A binder for this site on proteasome assembly chaperone 3, from Cryptococcaceae, faces a mixed chemical problem. The surface is mostly loop, with acidic and basic side chains set among polar and nonpolar ones. Any polar group that the binder covers gives up water and needs a partner in return, while nonpolar groups need a close fit. All structures and outcomes here are model predictions, with no experimental test behind them.

Target sequence: MSSLLEESHPAQSVSNISATSKPPAPPPSPIRTYTLRRDICAVPTDLLIQTFDDRVLVIVTQSGKVGCLTQATLPQFTPLPTPPPPSQDLQQIPPHLQILSILPPPPPQTTLTPLLGSPPQQALHELYVSQIATLVWWALQTSGEARKGVVVGLALKREKGEGRADEDGEEEGLVEKERERYAGILDLVSQWPGSGE

The binder is a nanobody (VHH) of 123 residues, with this starting sequence: QVQLVETGGGLVQAGGSLRLSCVASGGTSSIDAMGWFRQAPGKERDFVAGINVKDGTTYYQDSVKGRFTISRDNAKNTVYLQMNSLKPEDTAVYYCKADLVVDPGTEYYKAVWGRGTLVTVSS

A model of the two together, with the target as the first chain:
């Protein structure tokens, strides 16, 4: 007659010591928070991602106060578009712009809902919000989490010469600087691994 | 608590068919949606198909549209994935997922996963 014992680890016992005069316990820490800072185009840029039970908040600041909040939503099982395959000419793309070649496109079913304020450049703002939300949804999916609405706030530094007519045609320089900022911000958001639950 | 069990995986030749089942048990009234994901070796878990349990709306990844069909048997709390015209690139562990509604007023959902079932498609 033989038997095999399977060992189980006893739960770690936490002894409670009676205490008659201890201060009140602090409240539990309810909000998962992710922060990251990077210089983008020589501008200090802060990312804050806070995960609530029902929403993800994304704040990107370079200067000033966030003047509007926009919510992006997508039905739970709407497929997320896959990132494009890497180009064989990737070496022709400067390293700081390479994120743009691999971004998953925003799903066309994305709904944007203004919650507060109005952005100064509506089309650009909506591009940021939808793309940021798509990266968040990918991170949630990859980590096995349920999809959540994404609330985005941006406080970006206005580009020098933005909104001014330039006599000589260096508009490509202004467009390239905006692409660089866009790429840098999205690369920053792409570092988020999900809420970790 | 909700538990999900997948069955129906196996080895099949290219061009063949297979039907996966996912049976939900425990607190199943909280299920809002069910669906299938798959993970090939060395790859991330990828969406395949989903179904909303209240209105029956179905969703498919583009690569499986027209070949795979998701369906649900309400009486048995079971979701099926009918896989036709299988290709070697469909080889993966297939996972059932359920999204549970925790608070419908705030659209708060929680994910539950099954253990997975292996599908191998040989050429």
């Amino acid at each position: 007659m033989s038997s095999l014992l399977e060992e189980s680890h006893p739960a770690q016992s936490v002894s409670n010591i009676s205490a008659t005069s201890k201060p009140p316990a602090p409240p539990p820490s309810p909000i998962r928070t992710y922060t990251l800072r990077r210089d983008i185009c020589a501008v200090p840029t802060d990312l804050l991602i806070q995960t609530f039970d029902d929403r993800v908040l994304v704040i990107v600041t370079q200067s000033g106060k966030v003047g509007c909040l926009t919510q992006a939503t997508l039905p739970q099982f709407t497929p997320l578009p896959t990132p494009p395959p890497p180009s064989q000419d990737l070496q022709q793309i400067p390293p700081h712009l390479q994120i743009l070649s691999i971004l998953p496109p925003p799903p066309p079913q994305t709904t944007l809902t203004p919650l507060l304020g109005s952005p100064p450049q509506q089309a650009l703002h909506e591009l940021y919000v939808s793309q940021i939300a798509t990266l968040v949804w990918w991170a949630l999916q990859t980590s096995g989490e349920a999809r959540k609405g994404v609330v985005v706030g941006l406080a970006l530094k206005r580009e020098k010469g933005e909104g001014r007519a330039d006599e000589d045609g260096e508009e490509e320089g202004l467009v390239e600087k905006e692409r660089e900022r866009y790429a840098g911000i999205l690369d920053l958001v792409s570092q988020w691994p999900g809420s970790g639950e | 608590q909700v538990q999900l069990v997948e069955t129906g995986g196996g080895l099949v030749q290219a061009g063949g068919s297979l039907r996966l089942s996912c049976v939900a048990s425990g607190g199943t009234s909280s299920i809002d949606a069910m669906g299938w994901f798959r993970q090939a070796p060395g790859k991330e878990r990828d969406f395949v198909a989903g179904i909303n349990v209240k209105d029956g709306t179905t969703y498919y990844q583009d690569s499986v549209k027209g070949r795979f069909t998701i369906s649900r048997d309400n009486a048995k709390n079971t979701v099926y994935l009918q896989m036709n015209s299988l290709k070697p690139e469909d080889t993966a562990v297939y996972y059932c997922k359920a999204d549970l509604v925790v608070d419908p007023g705030t659209e708060y959902y929680k994910a539950v996963w099954g253990r997975g079932t292996l599908v191998t498609v040989s050429s």

Residues are numbered sequentially along each chain, without an antibody numbering scheme. Every replacement is in the binder, and each variant is made from, and compared with, the best design so far. The starting design has no reliably predicted position on the target.

Problem: G35A adds a methyl group in CDR1, the first of the nanobody's three binding loops. How does the variant compare with the start?

Solution: It ranks lower. Neither design settles on the target in a dependable way, so there are no contacts to explain the difference. Gly35 stays.

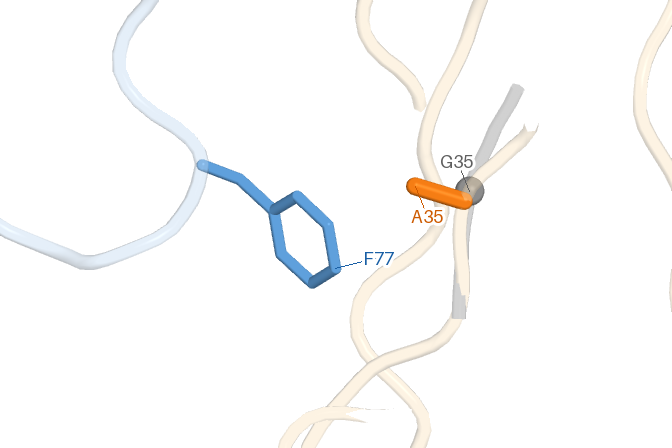
G35A is shown with the target's Phe77, with the old side chain in gray, the new one in orange and target residues in blue. These views use one predicted model apiece and draw its polar contacts as dashes; the text counts only contacts that most of the models share.

Problem: Y59M exchanges an aromatic ring in CDR2 for a flexible, sulfur-containing chain. What happens?

Solution: The variant is a poorer predicted binder. Its placement is as uncertain as that of the start, so the loss cannot be traced to any particular interaction. Tyr59 is kept.

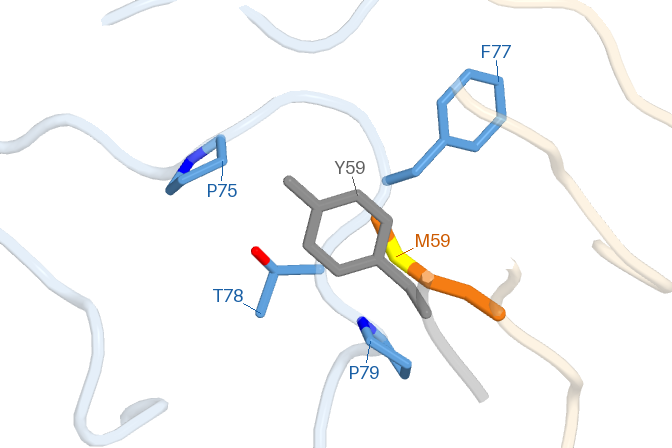
Y59M is shown with the target's Pro75, Phe77, Thr78 and Pro79.

Problem: I51L/Y108H swaps isoleucine for its isomer in CDR2 and puts a smaller ring in CDR3. How does the pair fare?

Solution: This variant ranks higher, and it has a credible pose where the start had none. The binder's His108 lies against the target's Asp53 and Asp54 and forms a hydrogen bond with the backbone of Asp53. Histidine plausibly suits this acidic loop, since its ring can donate a hydrogen bond and can carry a positive charge. Leu51 makes no consistent contact with the target, but it could act through the shape of CDR2, so neither replacement can take the credit alone. Both are carried forward in what is now the best design so far.

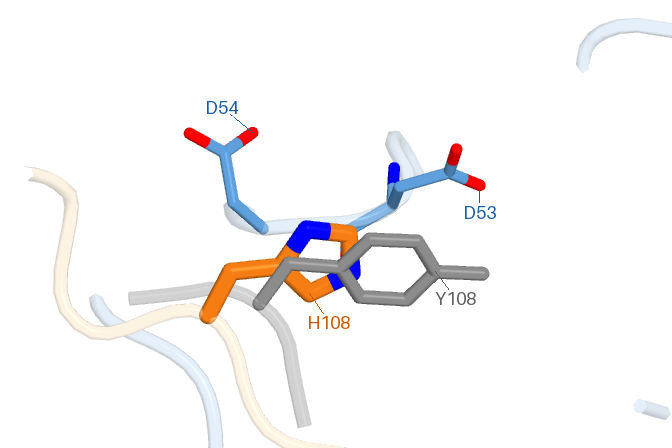
Y108H is shown with the target's Asp53 and Asp54.

Problem: Y109M replaces the next residue in CDR3 with methionine. What is the effect?

Solution: Predicted affinity is much lower. The binder's Tyr109 rests against the target's Gln76, whereas the methionine variant cannot be placed with confidence. Methionine is nonpolar, but its slim, mobile chain may be a poor substitute for the firm surface of a ring. Tyr109 stays.

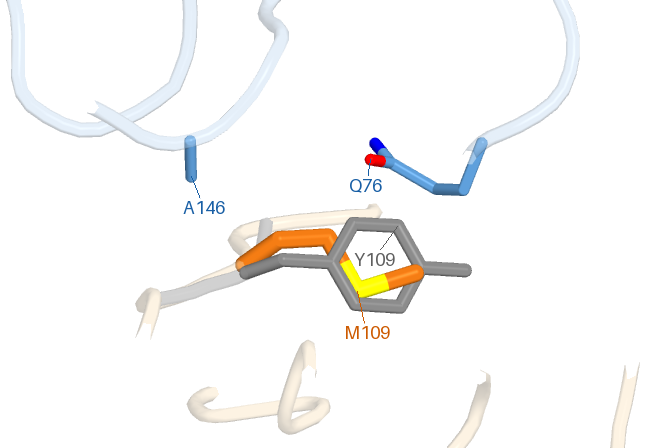
Y109M is shown with the target's Gln76 and Ala146.

Problem: G50F introduces a large aromatic side chain at the start of CDR2. Where does the variant rank?

Solution: It ranks far lower. The binder's Gly50 only grazes the target's Phe77, and with phenylalanine there the pose becomes uncertain. Two aromatic rings can pack well together, but they need room to do so. The absence of a side chain at this position probably leaves space that the target's ring needs, and Gly50 is retained.

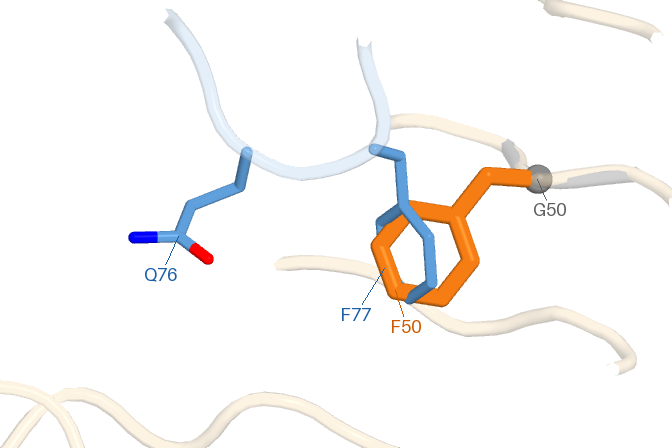
The G50F variant is overlaid on the earlier design's pose, with the target's Gln76 and Phe77.

Problem: Y59K puts a positively charged side chain in CDR2. How does it compare?

Solution: The result is a much poorer predicted binder, with no dependable pose. In the best design so far, Tyr59 lies against the target's Phe77 and Pro79, both of which pair well with an aromatic face. Lysine removes that face and brings a charge to a nonpolar patch. Uncharged methionine also lost ground in the starting design, which suggests that the ring itself matters. Tyr59 remains.

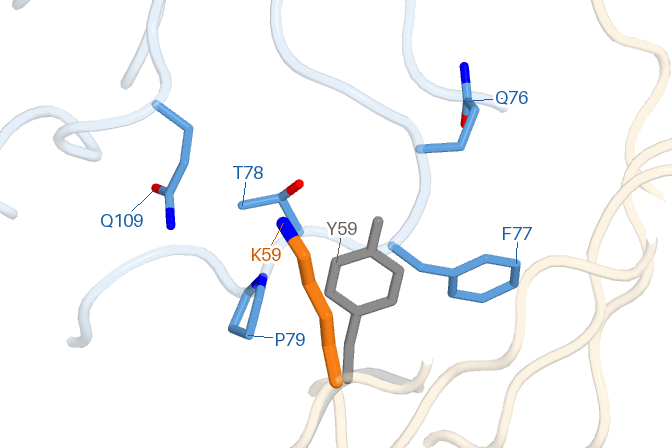
The Y59K variant is overlaid on the earlier design's pose, with the target's Gln76, Phe77, Thr78, Pro79 and Gln109.

Problem: G35P replaces the most flexible residue with the most constrained one in CDR1. What follows?

Solution: The variant ranks lower. The binder's Gly35 brushes the target's Phe77, while Pro35 keeps no consistent contact with the target. Elsewhere, the binder's Glu44 gains a hydrogen bond to the target's Thr142, but this does not make up the difference. Since alanine also ranked lower here, even a small side chain may disturb the local fit, and proline additionally removes a backbone hydrogen-bond donor. Gly35 is kept.

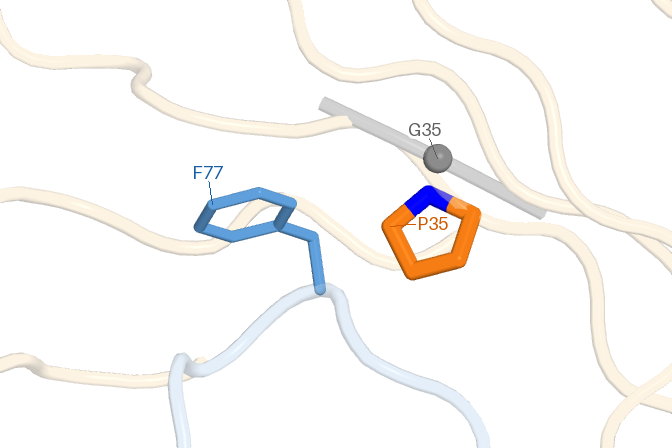
G35P is shown with the target's Phe77.

Problem: T106E adds a negative charge to CDR3. What does this do to predicted affinity?

Solution: Predicted affinity is lower. The binder's Thr106 uses its backbone to form a hydrogen bond with the target's Arg55, and the glutamate variant has no reliable pose. A salt bridge to that arginine might seem available, but the target's Asp53 and Asp54 come just before it in the chain. Repulsion from them, or a change in the shape of CDR3, could account for the loss. Thr106 stays.

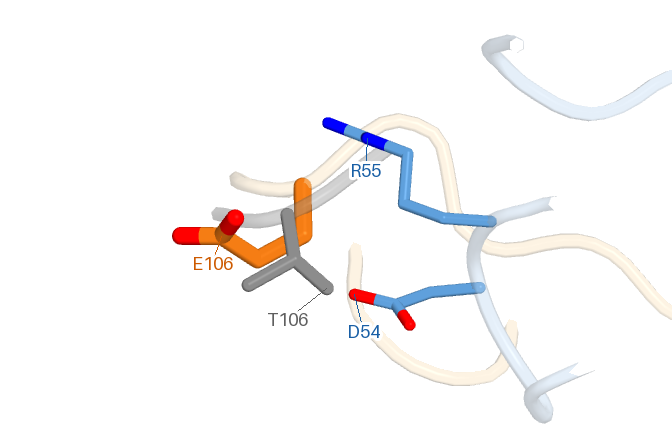
T106E is shown with the target's Asp54 and Arg55.

Problem: Y109N places a small polar amide in CDR3. How does this variant do?

Solution: It ranks much lower. The packing of the binder's Tyr109 on the target's Gln76 gives way to an uncertain pose. Asparagine could in principle form a hydrogen bond with glutamine, but it offers little nonpolar surface, and the contact being replaced is one of packing. The replacement is dropped.

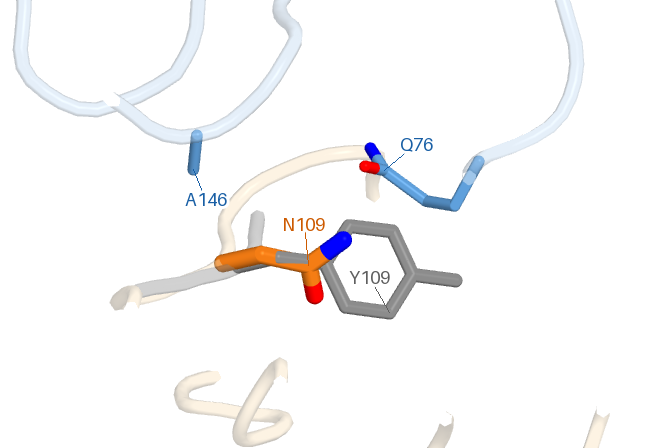
The Y109N variant is overlaid on the earlier design's pose, with the target's Gln76 and Ala146.

Problem: K97L exchanges a long, charged side chain at the base of CDR3 for a shorter, nonpolar one. What is the outcome?

Solution: This is a far poorer predicted binder. The binder's Lys97 lies against the target's Phe77, and with leucine the complex is no longer confidently modelled. Lysine can lay its hydrocarbon stem along a ring while keeping its charged tip free for other partners. Leucine has neither the reach nor the charge, and either may be what is missing. Lys97 is retained.

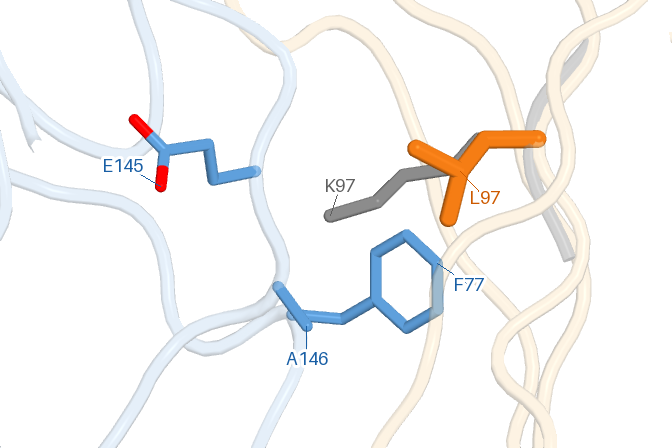
The K97L variant is overlaid on the earlier design's pose, with the target's Phe77, Glu145 and Ala146.

Problem: A33D turns a methyl group in CDR1 into an acidic side chain. How does it rank?

Solution: The variant ranks lower. The binder's Ala33 sits against the target's Phe77, whereas the aspartate variant has no well-defined placement. A carboxylate is costly to strip of water, and the face of a phenyl ring offers little in return, which is a likely reason for the loss. Ala33 stays.

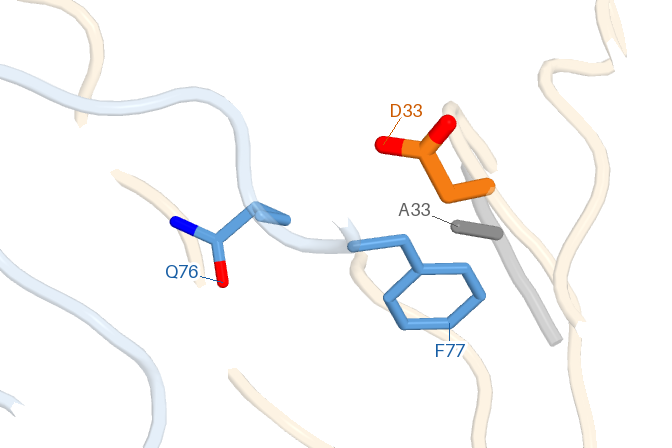
A33D is shown with the target's Gln76 and Phe77.

Problem: H108N trades the imidazole ring in CDR3 for an amide. What happens?

Solution: Predicted affinity is lower, and the pose becomes unreliable. The binder's His108 both packs against the target's Asp53 and Asp54 and forms a hydrogen bond with the Asp53 backbone. Asparagine can also make hydrogen bonds, so that ability alone seems insufficient. The ring's size or its capacity for positive charge may matter too. His108 is kept.

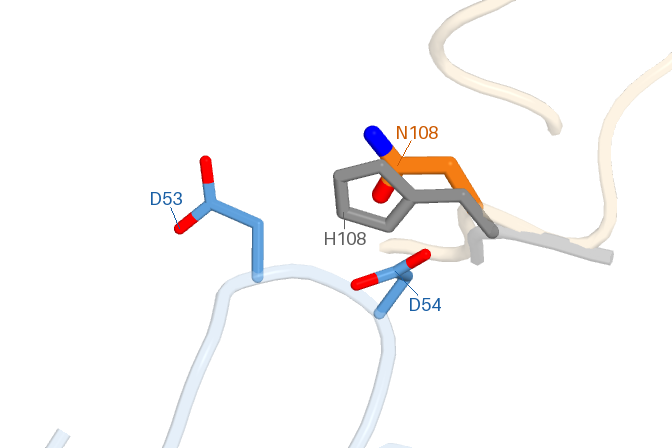
The H108N variant is overlaid on the earlier design's pose, with the target's Asp53 and Asp54.

Problem: M34A/H108D shortens a CDR1 side chain and puts an acid in CDR3. How do the two fare together?

Solution: The pair ranks far lower, with no trustworthy pose. An aspartate in place of the binder's His108 would face the target's Asp53 and Asp54, where repulsion is expected. The binder's Met34 has only a glancing contact with the target's Phe77, but this position usually points into a nanobody's core, so alanine could weaken the fold. The two effects cannot be separated, and neither replacement is kept.

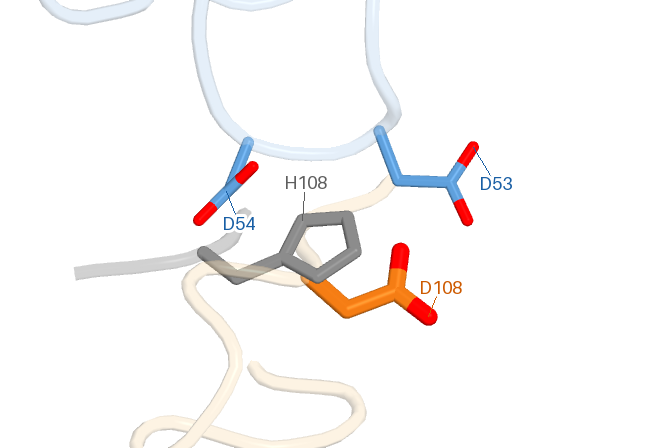
H108D is shown with the target's Asp53 and Asp54, with the variant overlaid on the earlier design's pose.

Problem: T106D/Y109H brings an acid and a small polar ring into CDR3. What is the result?

Solution: The variant is a much poorer predicted binder. Its pose is uncertain, so neither the backbone hydrogen bond from the binder's Thr106 to the target's Arg55 nor the packing of the binder's Tyr109 on the target's Gln76 has a dependable counterpart. Aspartate repeats the charge tried with T106E, and histidine shrinks the packing surface. This variant alone cannot show which matters more, and both replacements are dropped.

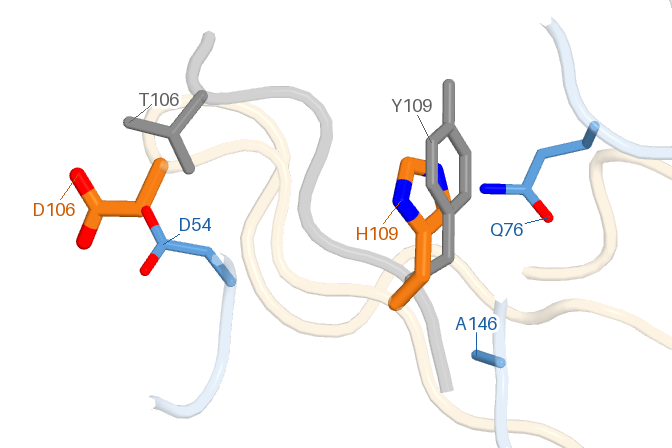
The T106D/Y109H variant is overlaid on the earlier design's pose, with the target's Asp54, Gln76 and Ala146.

Problem: Y109H is now made on its own in CDR3. How does it compare with the best design so far?

Solution: It too ranks far lower, and again the binder cannot be placed reliably. Histidine is aromatic, but it is smaller and more polar than tyrosine and apparently cannot stand in for it against the target's Gln76. This replacement is enough to cause a large loss, so the preceding variant says little about T106D. Tyr109 stays.

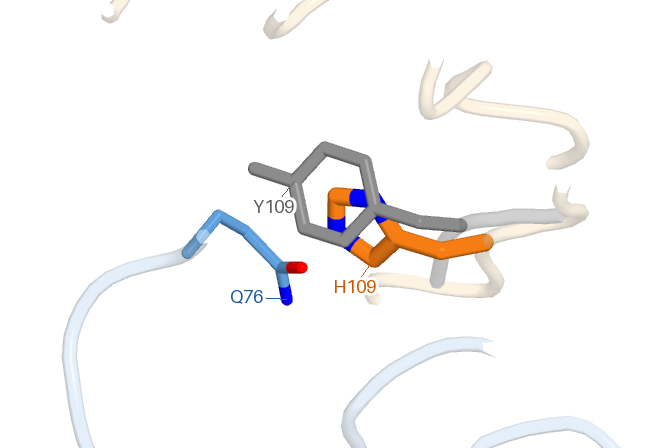
Y109H is shown with the target's Gln76.

Problem: K97R exchanges one basic residue for another at the base of CDR3. What is the effect?

Solution: Predicted affinity is much higher. The binder's Arg97 keeps the packing on the target's Phe77 that lysine had and adds a hydrogen bond to the backbone of the target's Glu145. Arginine reaches a little farther and ends in a flat group with several hydrogen-bond donors, which probably lets it serve both partners at once. The same reasoning fits the loss with leucine. Arg97 is carried forward, and this variant becomes the best design so far.

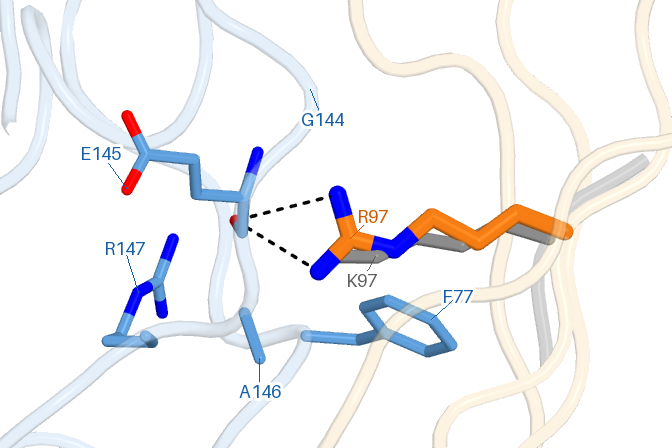
K97R is shown with the target's Phe77, Gly144, Glu145, Ala146 and Arg147.

Problem: Y109L puts a branched, nonpolar side chain in CDR3. Where does this variant rank?

Solution: It ranks higher. The binder's Leu109 lies against the target's Gln76, as tyrosine did. Elsewhere, the binder's Asp99 loses its packing on the target's Phe77, and the binder's Glu107 comes close to the like-charged Asp54 of the target, so the contacts do not readily explain the gain.

One reading is that this position prefers a firm, carbon-rich shape. Tyrosine and leucine supply one, while methionine is slender and flexible, and asparagine and histidine are more polar. Those three were tried before Arg97 was present, however, so the comparison is imperfect. Leu109 joins the best design so far.

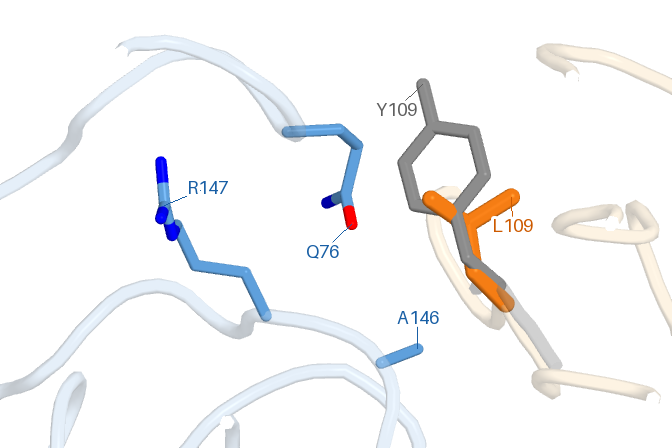
Y109L is shown with the target's Gln76, Ala146 and Arg147.

Problem: L109P puts proline at the same CDR3 position. How does the variant fare?

Solution: It is a far poorer predicted binder. The binder's Leu109 rests on the target's Gln76, but the proline variant has no convincing pose. Proline is nonpolar, yet its side chain curls back onto the backbone, so it probably lacks the reach and may also bend the loop. Leu109 is retained.

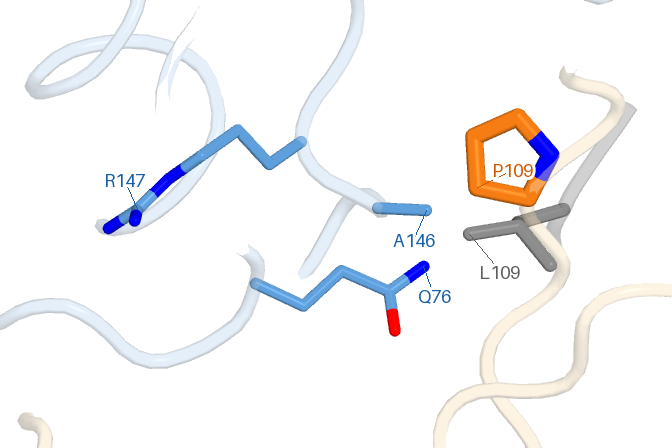
L109P is shown with the target's Gln76, Ala146 and Arg147.

The best design overall carries I51L/K97R/Y108H/Y109L. It ranks far higher than the start, and its interface is predicted with confidence.

Final sequence: QVQLVETGGGLVQAGGSLRLSCVASGGTSSIDAMGWFRQAPGKERDFVAGLNVKDGTTYYQDSVKGRFTISRDNAKNTVYLQMNSLKPEDTAVYYCRADLVVDPGTEHLKAVWGRGTLVTVSS

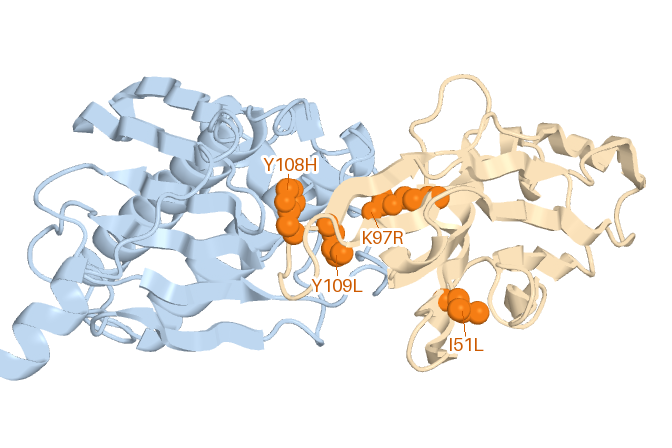
The whole final complex is shown with the target in pale blue, the binder in pale orange and the side chains that differ from the start as orange spheres.

The predictions favor a binder that surrounds the target's Phe77 with nonpolar surface while leaving room for its ring. In the final model, the binder's Ala33, Tyr59 and framework residues Phe37 and Phe47 all lie against it. These three aromatic residues also meet the target's Thr78, Gln141 and Pro79, respectively. The preferred pattern is a small nonpolar side chain at binder position 33, an aromatic ring at 59, and glycine at 35 and 50.

Along the target's stretch from Thr142 to Ala146, the predictions favor hydrogen bonding, especially by an arginine at binder position 97 that reaches the backbone of Glu145. The binder's Trp113 packs on the target's Gly144 and bonds to its backbone, while the binder's Glu44 bonds to Thr142 and its Ala111 rests on Ala146. These three binder positions were not varied, so their importance is less certain.

Farther along CDR3, the predictions favor histidine at 108, against the target's Asp53, and leucine at 109, against the target's Gln76. The binder's Glu107 forms a salt bridge with the target's Arg55 but sits near its Asp54, and the binder's Asp103 sits near its Asp53, which may be why further acid is unwelcome in this region. The changes the predictions disfavor are added negative charge beside those aspartates, charge at 33 or 59, bulk at 35 or 50, a shorter nonpolar residue at 97, and a small polar, slender or backbone-constraining residue at 109.